# Minibinder design against the ribonuclease P protein component

Target, ribonuclease P protein component: MSVGNPQDSGRATLRAHSEFQRVFKEGTRFFRDGLGFCVRKASGISFRFGLSVPRRFGNAVLRNRLRRRIKEVIRHSSVLPESAELVICVNRPCAQFTFASLQAVCEWAFARVTRMRVIEPVAA

Starting minibinder: SVELVEKKRPEVEELIELLEAGANEEVYDEVDDRVHGIVYLVAGGDDDIGESFFPVIMQLKVAPGSKNRKEEVAKALRRLKRHLRALKARLEA

All structures and binding changes described here are computational predictions, not experimental observations.

## Helix 3 and the surface around target Phe24

The first variant, M58E/V62I, changed two binder residues that rested against target Phe24, with Met58 also reaching target Cys89. Predicted binding was far weaker, and no reliable complex emerged. Placing a carboxylate on a nonpolar patch was a plausible cause, although the substitutions were not tested separately.

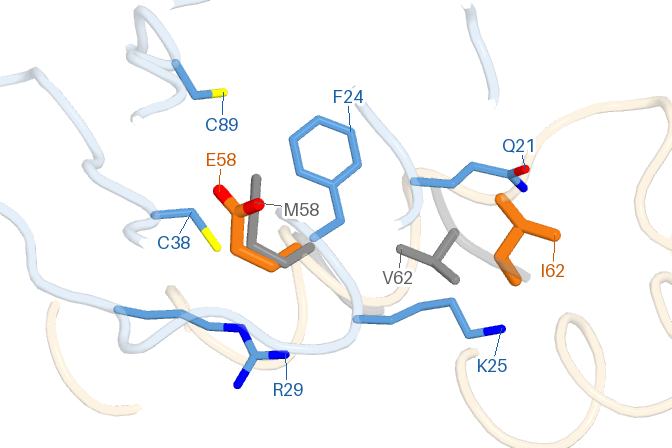
M58E/V62I overlaid on the parent's pose near target Phe24 and Cys89, with old side chains gray, new ones orange and target residues blue. Each close-up shows one of several predicted models, with close polar atoms joined by dashes; the description keeps to bonds found in a majority of the models.

P64R replaced a helix 3 proline that had no consistent contact with the target. It was predicted to improve binding greatly, and the variant became the parent. Arg64 made no lasting contact either, but binder Glu51 and Lys61 gained backbone-mediated hydrogen bonds to target Phe31 and Gln21, respectively. Removing proline may have let the helix settle more favorably.

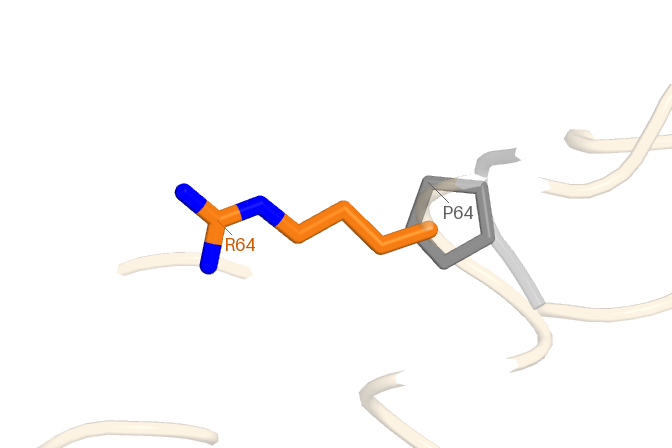
P64R, with no target residue near enough to show.

D48E lengthened an acidic side chain on helix 3 that did not steadily engage the target. Predicted affinity was about the same, and the parent was kept. Glu48 likewise found no partner, which probably explained the tolerance, although binder Glu51 gained packing against target Phe31.

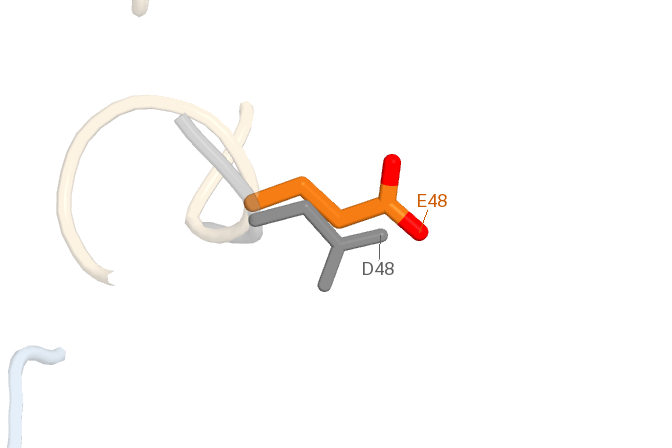
D48E, with no target residue in close range.

R34I/M58V altered binder Arg34, which grazed target Arg56 from helix 2, and Met58, which lay against target Phe24, Arg29, Cys38 and Cys89. The calculation favored the pair, and both were carried forward. Ile34 still only brushed Arg56, while Val58 kept the methionine's partners except Cys89. Elsewhere, some packing shifted and hydrogen bonds to target Asn91 and Phe31 were lost. Valine preserved the site's nonpolar character, but neither substitution could be credited alone.

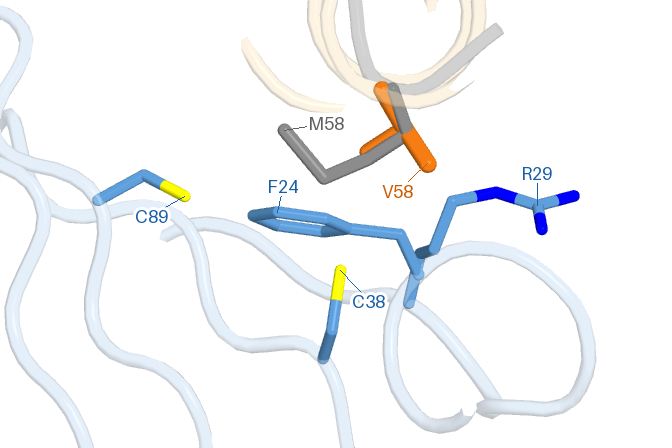
M58V beside target Phe24, Arg29, Cys38 and Cys89.

## The target's sheet and Arg56 loop

D33K/F54V changed binder Asp33, which formed a salt bridge with target Arg56, and binder Phe54, which lay across the target's sheet at Arg29, Phe31, Gly36, Phe37, Cys38 and Cys89. The pair was predicted to be highly damaging, and the binder could not be placed with confidence. Repulsion from Arg56, loss of the broad aromatic surface, or both could have been responsible.

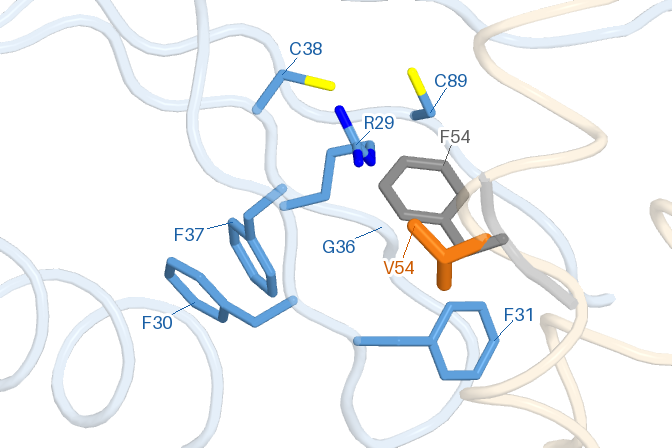
F54V overlaid on the parent's pose among target Arg29, Phe31, Phe37 and Cys89.

F54R/I57V replaced the same phenylalanine along with binder Ile57, which only skimmed target Asn91. Predicted affinity was far lower, with no dependable binding mode. Charged, flexible arginine was probably a poor substitute for a ring on this largely nonpolar surface, though I57V may have contributed.

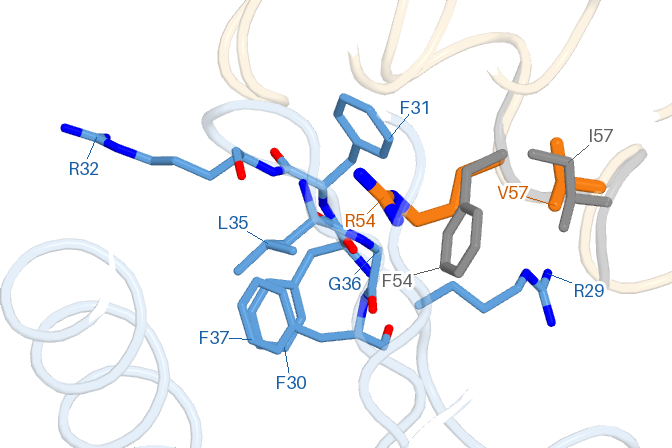
F54R/I57V overlaid on the parent's pose near target Arg29, Phe31, Gly36 and Phe37.

D33N neutralized the binder aspartate that met target Arg56 through packing, a backbone hydrogen bond and a salt bridge. It was predicted to impair binding severely. Asn33 kept the packing and hydrogen bond but lost the salt bridge, and binder Lys8 now lay near the like-charged Arg56. Because asparagine is close to aspartate in size, the negative charge appeared to be what mattered.

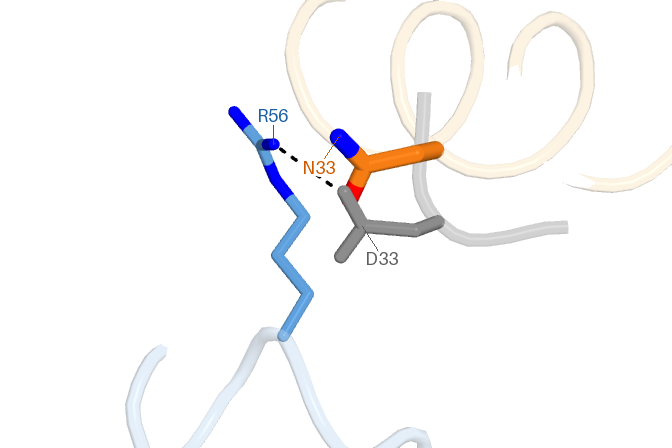
D33N beside target Arg56.

Y40I replaced a helix 2 tyrosine that nestled against target Phe57, Arg92 and Pro93 and hydrogen-bonded to Gln96. The calculation strongly disfavored it. Ile40 held no stable contact, and binder Asp33 lost its interactions with target Arg56, while binder Val39 and Val42 found new packing. The shorter side chain, lacking both ring and hydroxyl, apparently let helix 2 shift.

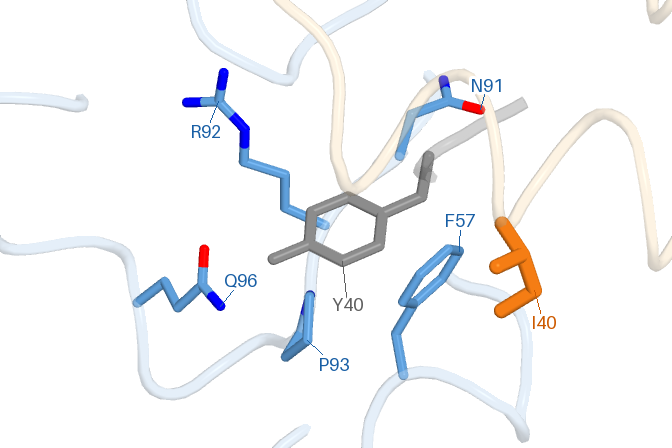
Y40I with target Phe57, Arg92, Pro93 and Gln96.

D33W/D47E changed the binder's salt-bridge partner for target Arg56 together with binder Asp47, which touched target Arg32 and hydrogen-bonded to the backbone of target Asp33. Predicted binding was much weaker, and the arrangement of the complex was uncertain. Given D33N, losing the charge at binder position 33 may have been enough, leaving the effect of D47E unknown.

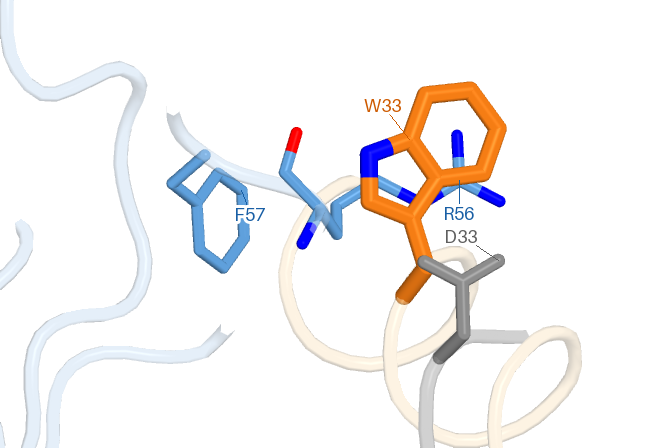
D33W overlaid on the parent's pose beside target Arg56 and Phe57.

H36L/F54Y replaced binder His36, which leaned on target Pro54 and Phe57, and added a hydroxyl to the sheet-facing binder Phe54. The variant was heavily disfavored by the calculation and yielded no trustworthy pose. Leucine may have fitted the flat histidine's site poorly, or the hydroxyl may have been buried without a partner.

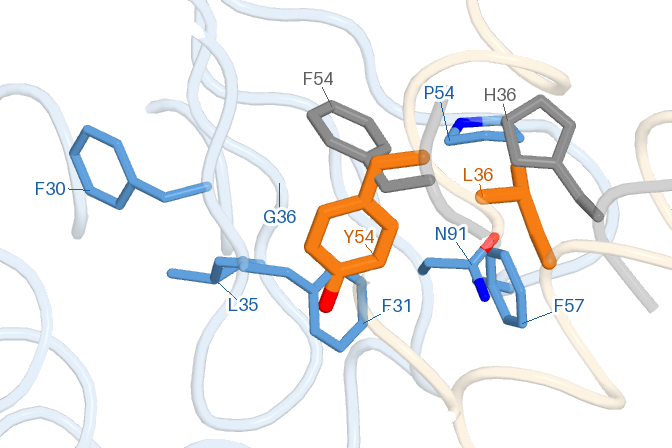
H36L/F54Y overlaid on the parent's pose near target Phe31, Gly36, Pro54 and Phe57.

## The start of helix 3 and target Phe31

G50K put a long, charged side chain where a binder glycine had just reached target Phe31. Predicted affinity was much lower, and no well-defined complex formed in the model. The helix probably passed too close to the target here to accommodate lysine.

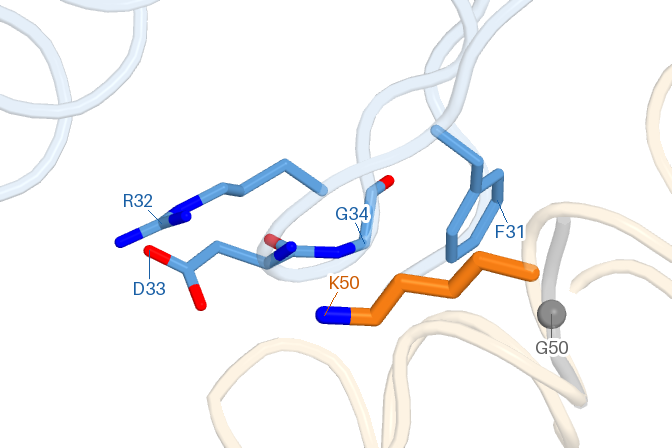
G50K overlaid on the parent's pose near target Phe31, Arg32, Asp33 and Gly34.

D47L/E51D altered binder Asp47, which contacted target Arg32 and the Asp33 backbone, and binder Glu51, which lay along target Phe30 and Phe31. It was predicted to be very damaging, leaving the binder's position unresolved. Leucine's side chain cannot hydrogen-bond and aspartate has less reach than glutamate, so either change could have loosened this edge.

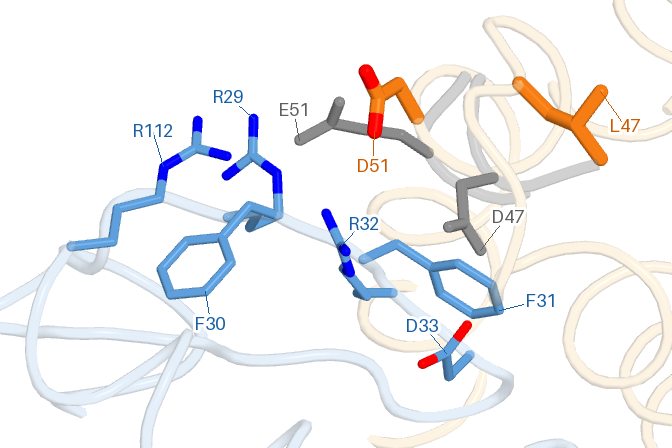
D47L/E51D overlaid on the parent's pose near target Phe30, Phe31, Arg32 and Asp33.

## Around target Pro54 and Asn91

D32K/I57V reversed the charge of binder Asp32, which had no regular target partner, and trimmed binder Ile57, in marginal contact with target Asn91. Predicted binding was far weaker. The contacts were essentially unchanged and did not explain why. Added positive charge near a basic target was one possibility, but I57V was never tested alone.

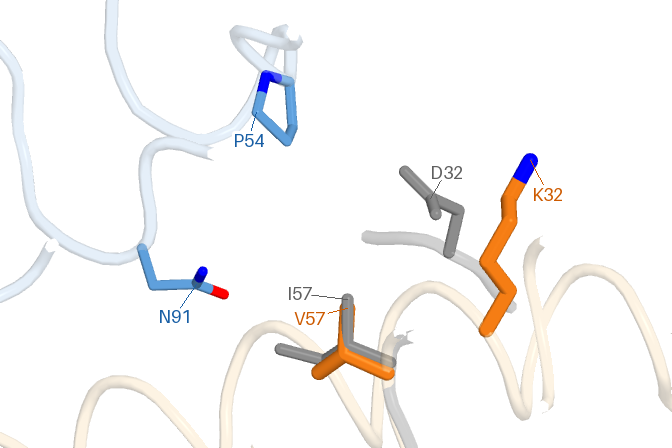
D32K/I57V with target Pro54 and Asn91.

H36W enlarged the binder ring that sat against target Pro54 and Phe57. It was predicted to impair binding greatly. Trp36 retained both partners and also packed against target Asn91, so the contacts offered no clear explanation. The site may have suited histidine's smaller size and polarity.

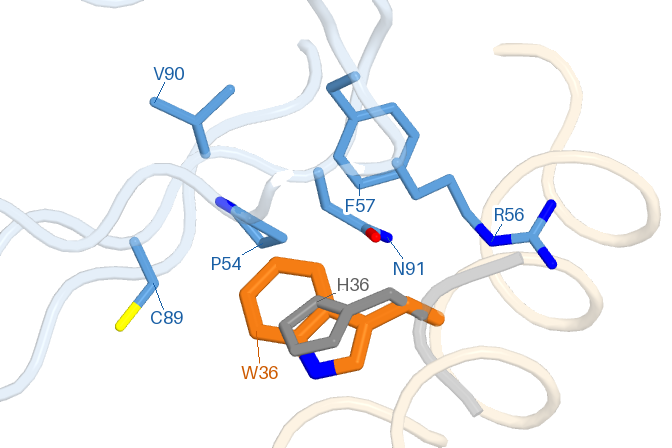
H36W among target Pro54, Phe57 and Asn91.

## Helix 4 and the interface margins

R85E reversed a charge on binder helix 4, at a position without persistent target contact. It was predicted to be advantageous and joined the parent. Glu85 also stayed out of contact, and binder Asp33 lost its backbone hydrogen bond to target Arg56 while keeping the salt bridge. These contacts did not account for the gain, but a more negative binder may have better complemented the arginine-rich target.

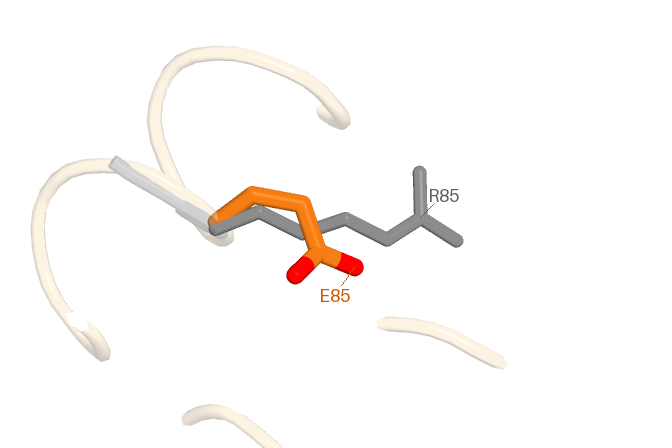
R85E, with no target residue close enough to appear.

D47N removed the charge from the binder residue that met target Arg32 and the backbone of target Asp33. It was predicted to be tolerated, without clear benefit, and was not adopted. Asn47 kept those contacts and added a hydrogen bond to target Asp33, suggesting that hydrogen bonding mattered more here than charge.

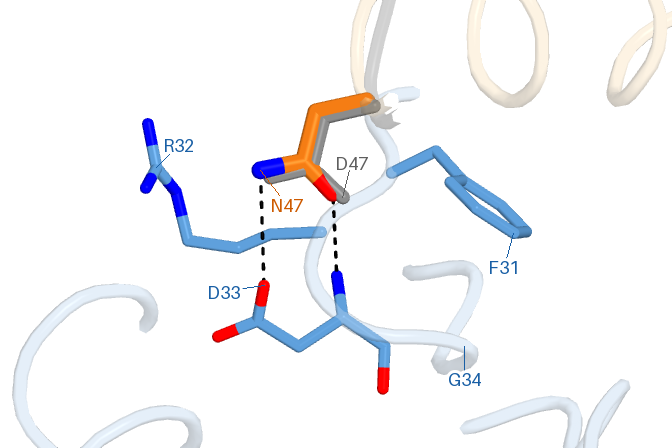
D47N beside target Phe31, Arg32, Asp33 and Gly34.

P55F replaced a helix 3 proline in glancing contact with target Arg29. Predicted affinity was essentially unchanged, so the parent stayed. Phe55 packed against Arg29, binder Asp33 regained its backbone hydrogen bond to target Arg56, and binder Val39 met target Asn91. The extra contact apparently offered little net benefit.

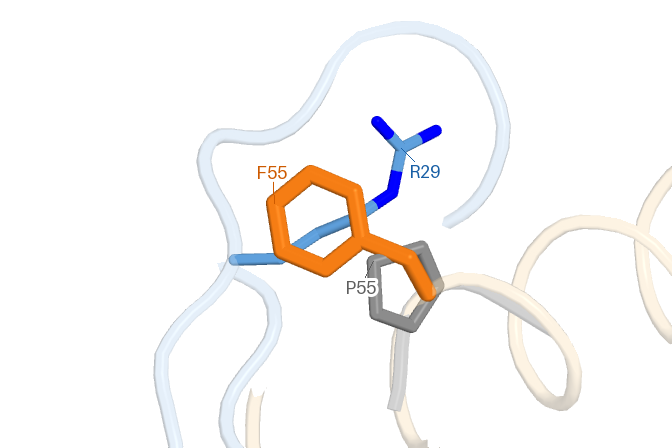
P55F beside target Arg29.

Y40R/K61Y replaced binder Tyr40, the partner of target Phe57, Arg92, Pro93 and Gln96, and binder Lys61, which touched target Phe24 and hydrogen-bonded to Gln21 and Ser52. The calculation sharply disfavored the variant and gave no credible placement. Arg40 may have been repelled by target Arg92, and Tyr61 may have been too bulky, but their effects were not separated.

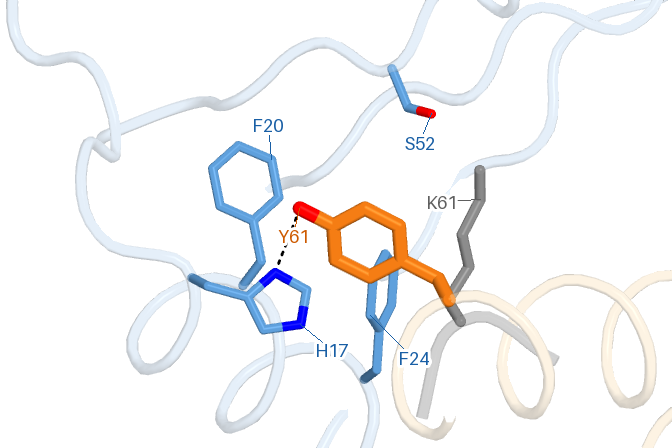
K61Y near target His17, Phe20, Phe24 and Ser52.

## The whole interface

The best design carried R34I/M58V/P64R/R85E. Its interface was modelled confidently, and its predicted binding was far stronger than that of the starting design.

Final sequence: SVELVEKKRPEVEELIELLEAGANEEVYDEVDDIVHGIVYLVAGGDDDIGESFFPVIVQLKVARGSKNRKEEVAKALRRLKRHLEALKARLEA

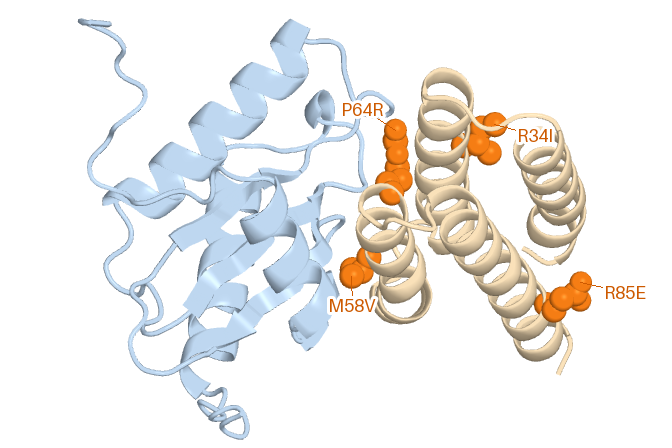
The final complex, with the target pale blue, the binder pale orange and the substituted side chains as orange spheres.

On binder helix 2, the predictions favored a negative charge at position 33 for target Arg56, histidine at 36 against target Pro54 and Phe57, and tyrosine at 40 beside target Phe57, Arg92, Pro93 and Gln96. Single substitutions supported each preference.

On binder helix 3, they favored a small hydrogen-bonding residue at 47, glycine at 50 and arginine over proline at 64. Paired substitutions gave less direct support for keeping Glu51 and Phe54 on the target's sheet, with a nonpolar residue at 58 and Lys61 near target Phe24. Away from the interface, glutamate was preferred to arginine at binder position 85.

The predictions argued against neutralizing binder Asp33, adding bulk at 36 or 50, and giving up the rings at 40 or 54. Every variant that put a new positive charge at a contact position was strongly disfavored, although most carried another substitution as well.